The target was the LPS export ABC transporter periplasmic protein LptC from Bacteroidota, possibly a single domain of it: MFSLASDFGSLSIKRPEKEITPYEGPILRAENIETSYSDSAKIVVKLLAPLRFDYASGNLEFPEGLEIQFFDKKEQLETKLTADKGYYNKEQNLYTASGNVLVENIQQKRVLRTEILHWKPIERLVFTKEKVHITTPKDELFGIGLEALQDLSRYKIIQPTGVLAVD

The starting binder was a 120-residue nanobody: QVQLQESGGGLVQAGGSLRLSCAASGSLSSDNFMGWYRQAPGKQRELVAHSAAYLPPTYADSVKGRFTISRDNAKNTVYLQMNSLKPEDTAVYYCNAIDLLSSTYVADYWGQGTQVTVSS

In silico complex, binder last:
Amino acid sequence: MFSLASDFGSLSIKRPEKEITPYEGPILRAENIETSYSDSAKIVVKLLAPLRFDYASGNLEFPEGLEIQFFDKKEQLETKLTADKGYYNKEQNLYTASGNVLVENIQQKRVLRTEILHWKPIERLVFTKEKVHITTPKDELFGIGLEALQDLSRYKIIQPTGVLAVD
Amino acid sequence: QVQLQESGGGLVQAGGSLRLSCAASGSLSSDNFMGWYRQAPGKQRELVAHSAAYLPPTYADSVKGRFTISRDNAKNTVYLQMNSLKPEDTAVYYCNAIDLLSSTYVADYWGQGTQVTVSS
């Protein structure tokens, strides 16, 4: 019999008679959070969520959804990401958004829809193995898997399955 | 597991060039990203260059036009050609690989680092 150590994996263990199990639940609960990241005294990212759980590892969970706002050099909202749930892996510096994931670049009017999206903030990359739907002013694009910049200014649908053009 | 081995660091005078290499042992999936990061004393680790699987490379602003990342997928090797080196490029350079193994599992590998020192 194996035991689950996390939501994303399972482990087999050899059990002693009695073992003190370390507390592995959240160490902090925060509601209605807004976290700002600044570069050169300008806000570049805001993260908003109704609920955040903090873990001793530095990992974060957003069980009631999250919104990530990306700002341009003039501190205007450029791109918004929303999802039903989120998770942050501190060791990997990796966010994972899941459930009705929506990414919208406002100026270029590009919209990405998927069910799971990974985000590496330093690299400004988003990627997934899930089905994706990208809407632009002229096209709708469908496929499986995506690699893109977080503002959707560049993207590659790994396995395209359909394109609908508008004249 | 995947192990990353950097080589090519060293001491060079300002204006000079170095070529870093990073070879991955073991199996990376086709959905992987490799890149170079650096850390100078007293500073946080920063991205230098990133070679995504399907997108063009991304560079830090401080190195654009001077550094070029390239890949040899047959050898599971990424390179960093560093030209017009400046003293502010002095750092330990780390290779990183990210492997998207499933929709929910991302593996992350780091090399040991190689020192680059640029004298004035």
């Amino acid at each position: 019999m194996f035991s689950l150590a996390s939501d994303f994996g399972s482990l087999s263990i050899k059990r002693p008679e009695k073992e003190i199990t370390p507390y592995e639940g959240p160490i902090l609960r925060a509601e209605n959070i807004e976290t700002s990241y600044s570069d050169s005294a300008k806000i570049v990212v805001k993260l908003l969520a109704p609920l955040r759980f903090d873990y001793a590892s530095g990992n974060l969970e957003f069980p009631e959804g999250l919104e990530i706002q990306f700002f341009d050099k003039k501190e205007q909202l450029e791109t918004k990401l929303t999802a039903d749930k989120g998770y942050y892996n501190k060791e990997q510096n990796l966010y994972t958004a899941s459930g009705n994931v929506l990414v919208e670049n406002i100026q270029q009017k590009r919209v990405l829809r998927t069910e799971i999206l990974h985000w590496k903030p330093i690299e400004r990359l988003v990627f997934t193995k899930e089905k994706v739907h990208i809407t632009t002013p002229k096209d709708e694009l469908f496929g499986i898997g995506l690699e893109a910049l977080q503002d959707l200014s560049r993207y590659k649908i790994i396995q395209p399955t359909g394109v609908l053009a508008v004249d | 597991q995947v192990q990353l081995q950097e080589s090519g660091g060293g001491l060079v005078q300002a204006g000079g060039s170095l070529r870093l290499s990073c070879a991955a042992s073991g199996s990376l999936s086709s959905d992987n990203f490799m890149g170079w990061y650096r850390q100078a004393p007293g500073k946080q680790r920063e991205l230098v260059a990133h070679s995504a699987a399907y997108l063009p490379p991304t560079y830090a602003d401080s190195v654009k036009g001077r550094f070029t990342i390239s890949r040899d997928n047959a050898k599971n090797t990424v390179y960093l050609q560093m030209n017009s080196l400046k003293p502010e490029d002095t750092a330990v350079y780390y290779c990183n690989a990210i492997d998207l193994l499933s929709s929910t599992y991302v593996a992350d590998y780091w090399g040991q680092g190689t020192q680059v020192t640029v004298s004035s």

The site lay mostly on the target's strands, where hydrophobic L94, L125 and F127 mixed with polar H118, K120 and E147. Q92 and E123 sat in helices, and K129 and E130 in a loop. The nanobody's CDR1 met F127 and K129, CDR2 ran alongside E147, CDR3 stretched from Q92 to E130, and the framework touched E123.

Numbering is sequential along each chain, with no antibody scheme. Every structure and outcome here reflects a computer prediction, and none is a lab result.

## Step 1: L55I and D108E

Together, L55I and D108E seemed to enhance predicted affinity. In CDR2, I55 kept leucine's packing against the target's E147, A148 and Y155, traded R154 for L149, and lost a backbone hydrogen bond to E147. In CDR3, E108 still rested on the target's Q92 and added a salt bridge to K120, plausibly because glutamate reaches one carbon farther than aspartate. Either mutation could have driven the gain, and both entered the current lead.

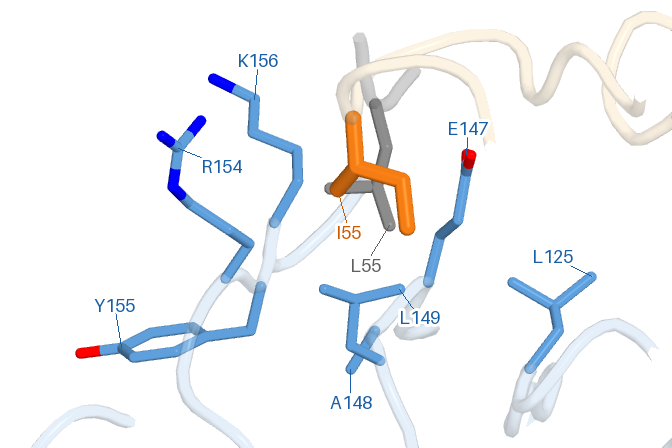
L55I near the target's E147, A148, L149 and Y155, with the old side chain in gray, the new one in orange and target residues in blue. Only one of the repeated predictions is pictured each time, with dashes for its possible hydrogen bonds; a bond that most other predictions lack is treated as absent in the text.

## Step 2: P56I, S102T and A107T

P56I, S102T and A107T marked a large predicted regression from the current lead. I56 in CDR2 leaned more firmly on the target's R154 than proline had. In CDR3, positions 102 and 107 only grazed the target's K129 and Q92, before and after, while the binder's E108 lost its packing on Q92. These small shifts hardly explained the drop, though replacing a rigid proline and adding branched side chains might have unsettled the loops.

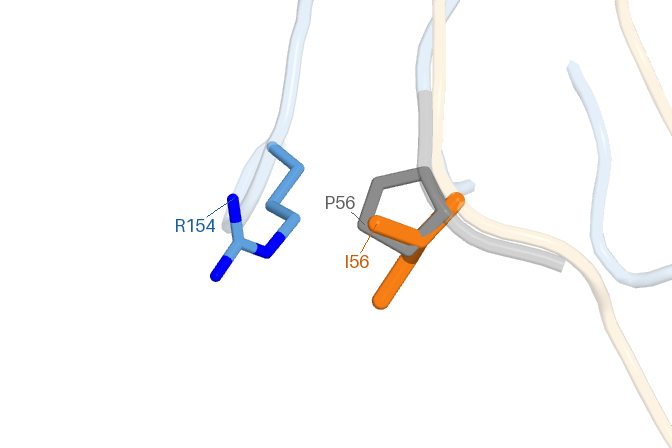
P56I beside the target's R154.

## Step 3: L101Y and S102R

With L101Y and S102R, the binder's affinity was expected to fall sharply. Y101 brushed the target's K129 as lightly as leucine had, and R102 lost serine's faint touch there, perhaps because arginine and lysine repel. Elsewhere, the binder's A52 came off the target's E147 and its L100 came off T128. The larger CDR3 side chains had brought no new contact.

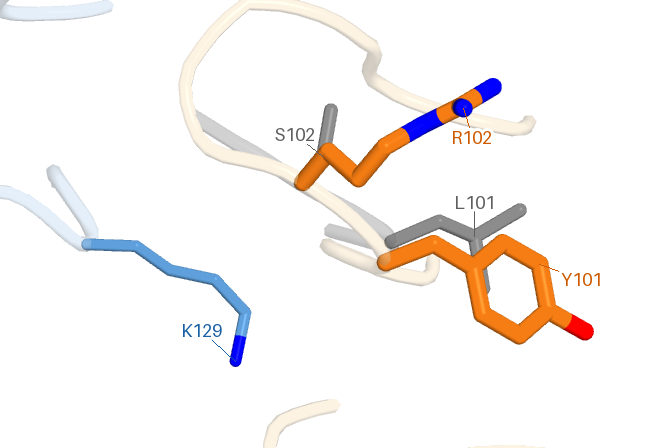
L101Y and S102R near the target's K129.

## Step 4: H50N, A52R and L100F

Set against the current lead, the variant with H50N, A52R and L100F was far inferior in predicted binding. N50 in CDR2 gave up most of histidine's packing on the target's E123, while R52 reached that residue's backbone with a hydrogen bond and added packing on L125. F100 in CDR3 gained the target's H118 but lost leucine's backbone hydrogen bond to K129. The new contacts apparently did not make up for the losses, although no single mutation could be blamed.

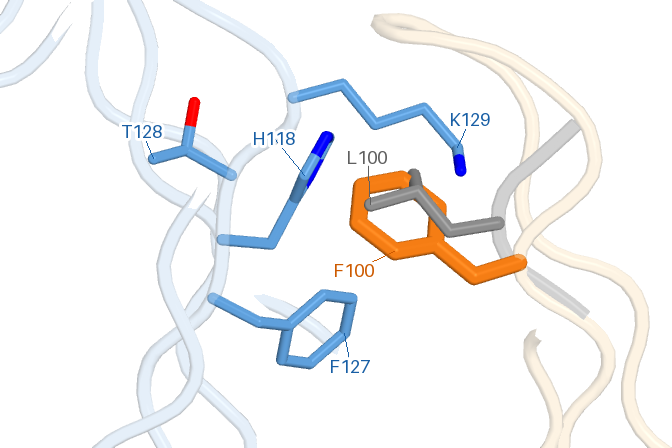
L100F among the target's H118, F127, T128 and K129.

## Step 5: F33S

F33S appeared to diminish predicted affinity. Phenylalanine in CDR1 had covered the target's L125, F127 and E147, whereas serine left F127 and only skimmed the other two. CDR3 picked up some packing, but the binder's D31 lost its salt bridge to the target's K129. As a lone mutation, this suggested that a small polar side chain left the hydrophobic patch too bare.

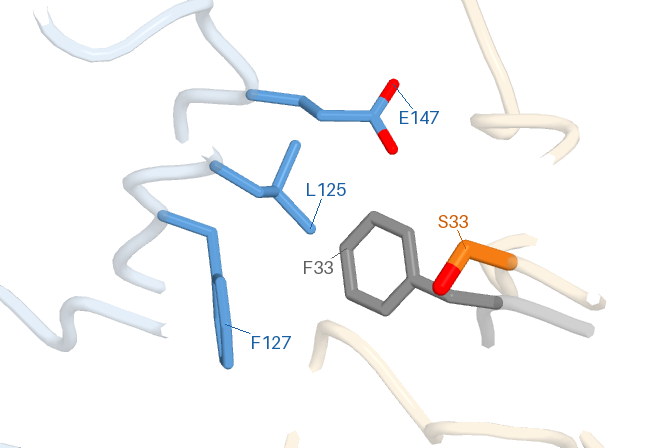
F33S facing the target's L125, F127 and E147.

## Step 6: I55L, L100E and E108T

I55L, L100E and E108T brought essentially no predicted change from the current lead, which stayed in place. L55 recovered its backbone hydrogen bond to the target's E147 and its packing on R154. E100 kept leucine's packing partners and hydrogen-bonded to the target's H118, while T108 exchanged the K120 salt bridge for a hydrogen bond to Q92. Gains and losses may have cancelled, but in this combination the salt bridge was dispensable.

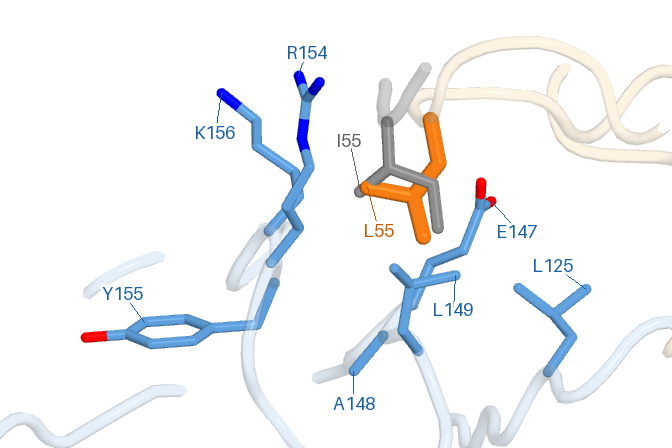
I55L beside the target's E147, A148, L149, R154 and Y155.

## Step 7: V106E

Carrying V106E, the binder was expected to lose much of its affinity. Valine in CDR3 had nestled against the target's L94 and H118 while its backbone hydrogen-bonded to Q92. With glutamate, the model could not place the binder reliably, so there were no new contacts to read. A likely reason was the cost of forcing a longer, charged side chain against a partly hydrophobic surface.

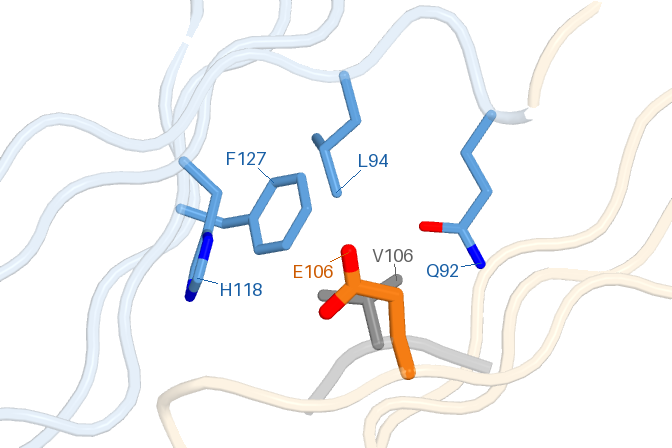
V106E near the target's Q92, L94, H118 and F127.

## Step 8: Y54P and L100Y

The variant combining Y54P and L100Y proved inferior to the current lead in modelled binding. Y54 in CDR2 had touched the target's E147, K156 and I158, and proline kept only K156. The backbone hydrogen bonds from binder positions 53 and 54 to E147 both vanished, which fit proline's restricted geometry and missing amide hydrogen. Y100 hydrogen-bonded to E147 but lost T128 and the backbone bond to K129, and the binder's D31 ended up near the like-charged E147. Either mutation could have contributed.

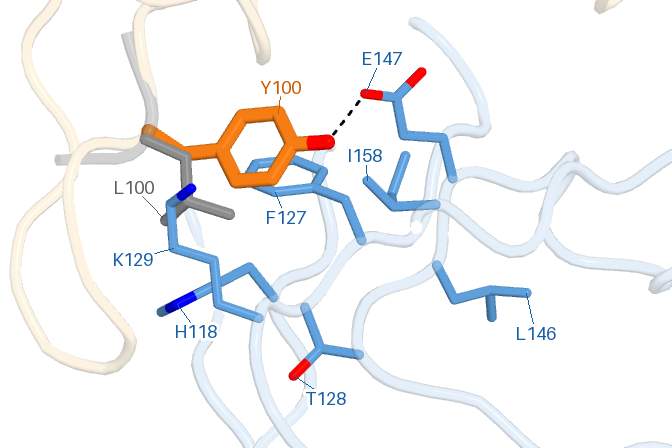
L100Y near the target's F127, T128, K129 and E147.

## Step 9: P56E, S103Q and E108L

P56E, S103Q and E108L seemed to weaken predicted affinity severely, and no dependable binding pose emerged. In the current lead, P56 lay just at the edge of the target's R154, S103 hydrogen-bonded to E130 and through its backbone to H118, and E108 paired with K120. Leucine could not form that charge pair, but with the other mutations present, the cause remained open.

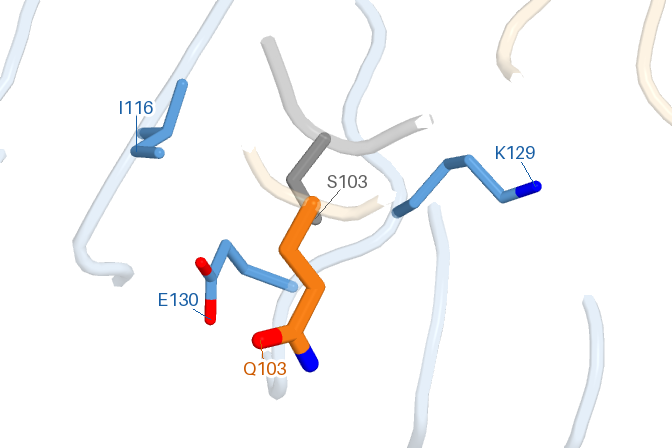
S103Q near the target's I116, K129 and E130.

## Step 10: S102T and E108Y

S102T with E108Y registered as a steep predicted decline from the current lead. T102 again barely reached the target's K129. Y108 gave up the K120 salt bridge, stayed on Q92 and hydrogen-bonded to E91. The binder's I55 and T58 also gained contacts, while L100 left the target's T128, so the contacts offered no clear explanation. S102T had also been part of step 2, but was never tested alone.

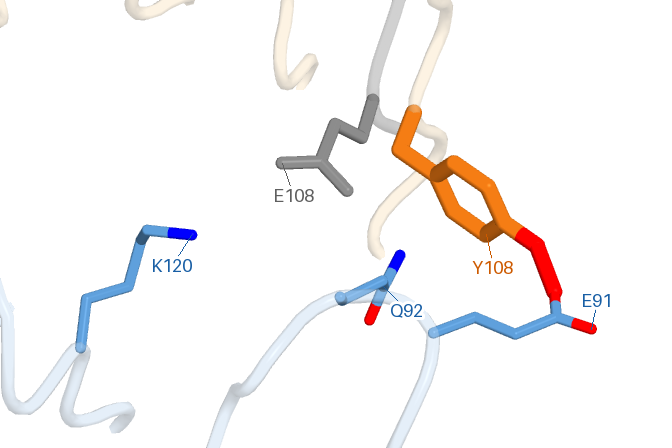
E108Y near the target's E91, Q92 and K120.

## Step 11: F33D, S103N and E108K

Given F33D, S103N and E108K, the binder's affinity was predicted to drop a long way, and its placement became uncertain. D33 put a negative charge where phenylalanine had met the target's L125, F127 and acidic E147. K108 put a positive charge where glutamate had paired with K120, and N103 replaced the serine that bonded to E130. Charge repulsion was a plausible cause, though none of these effects was isolated.

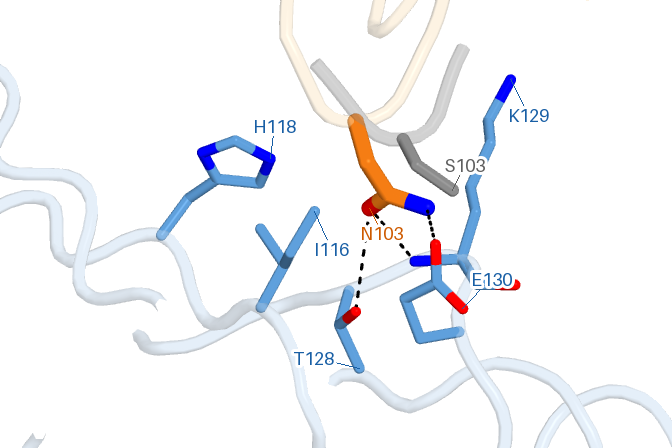
S103N near the target's H118, K129 and E130.

## Step 12: F33M

Compared with the current lead, the F33M variant showed superior predicted binding. Methionine packed against the same target residues as phenylalanine: L125, F127 and E147. The binder's L100 gained contact with H118, while S103 lost its packing on E130. Taken with F33S, this suggested that the patch favored hydrophobic bulk without needing a ring, and that a flexible chain might fit it more comfortably. M33 joined the current lead.

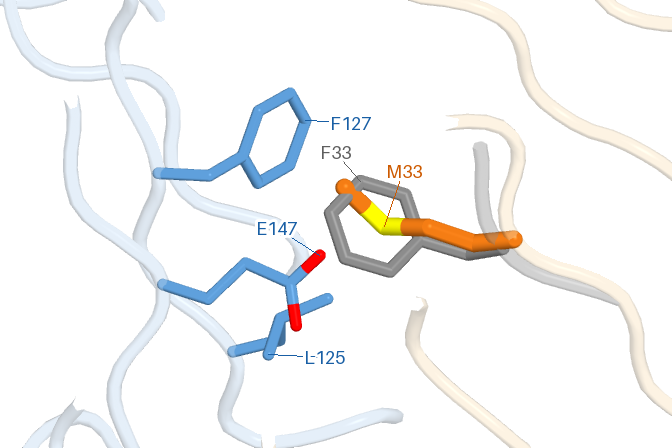
F33M against the target's L125, F127 and E147.

## Step 13: N32A

N32A appeared to leave predicted affinity intact. Neither asparagine nor alanine at this CDR1 position made lasting contact with the target, which probably explained the tolerance. The binder's A52 picked up packing on the target's L125, with no evident benefit, and N32 was retained.

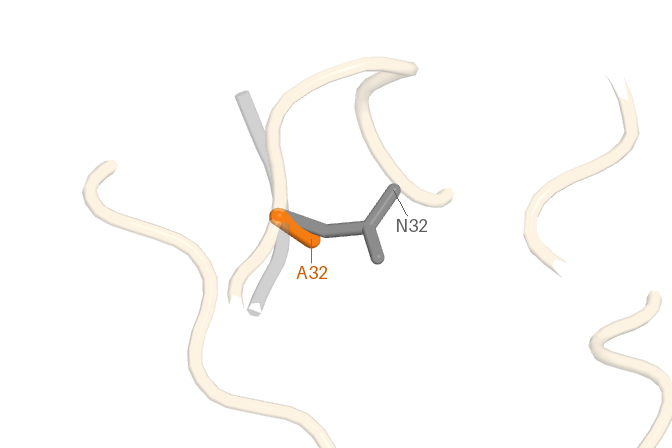
N32A, with no target residue close enough to draw.

## Step 14: A52G, I98V and L100Q

A52G, I98V and L100Q amounted to a predicted improvement on the current lead. G52 in CDR2 eased away from the target's E147, and the smaller V98 in CDR3 still packed on K120. Q100 held on to F127, T128 and K129 while turning leucine's packing on H118 into a hydrogen bond, and the binder's S103 regained its packing on E130. Glutamine plausibly suited this mixed surface, although E100 had also bonded to H118 in step 6 with no net gain. The credit belonged to the set, and all three were carried forward.

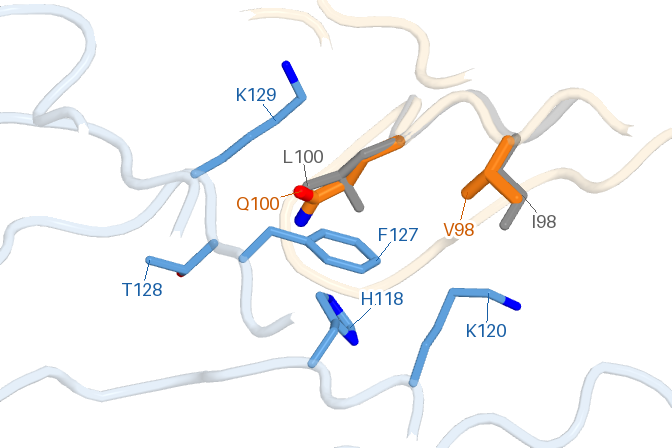
L100Q and I98V near the target's H118, K120, F127, T128 and K129.

## Step 15: S103Y

With S103Y, the binder's affinity was expected to hold steady. Tyrosine lost serine's hydrogen bond to the target's E130 but still packed there, added K129 and preserved the backbone hydrogen bond to H118. The position evidently had room for a large side chain, so size alone was unlikely to explain steps 9 and 11. S103 stayed.

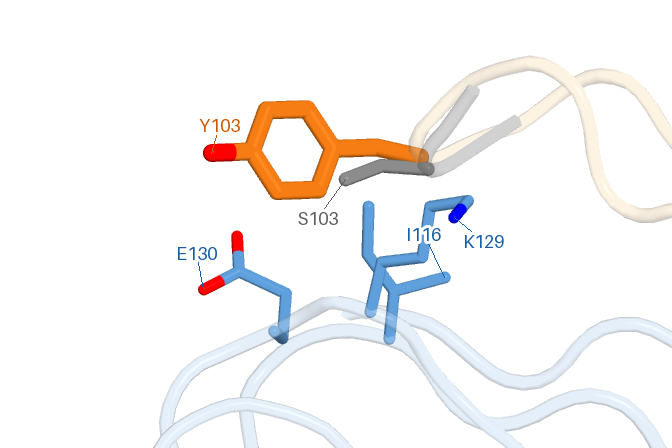
S103Y beside the target's I116, K129 and E130.

## What this target wants from a binder

The best design came from step 14 and carried F33M, A52G, L55I, I98V, L100Q and D108E: QVQLQESGGGLVQAGGSLRLSCAASGSLSSDNMMGWYRQAPGKQRELVAHSGAYIPPTYADSVKGRFTISRDNAKNTVYLQMNSLKPEDTAVYYCNAVDQLSSTYVAEYWGQGTQVTVSS

Its predicted binding was far better than the starting nanobody's, and its interface was modelled with confidence.

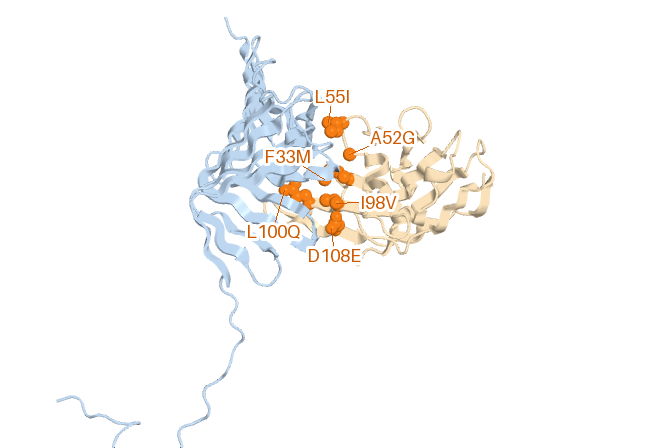
The final complex, with the target in pale blue, the binder in pale orange and the side chains that differ from the start as orange spheres.

The predictions favored hydrophobic side chains at two binder positions: methionine at 33, over the target's L125 and F127, and valine at 106, against L94, H118 and F127. Single mutations supported both.

The other preferences rested on combinations or on contacts that persisted. In CDR2, the backbone of A53, Y54 and I55 hydrogen-bonded to the target's E147 in the final model, with isoleucine or leucine workable at 55. In CDR3, Q100 combined packing with a hydrogen bond to H118, and position 103 held H118 through its backbone as either serine or tyrosine. The binder's acidic D31 and E108 paired with the target's K129 and K120, while Y37 and H50 met E123.

The predictions argued most directly against serine at 33 and glutamate at 106. More tentatively, they disfavored proline at 54, replacing P56 or S102, aromatic rings at 100, and like charges facing the target's E147 or K120. Extra contacts alone were a poor guide, since several variants gained them and still lost predicted affinity.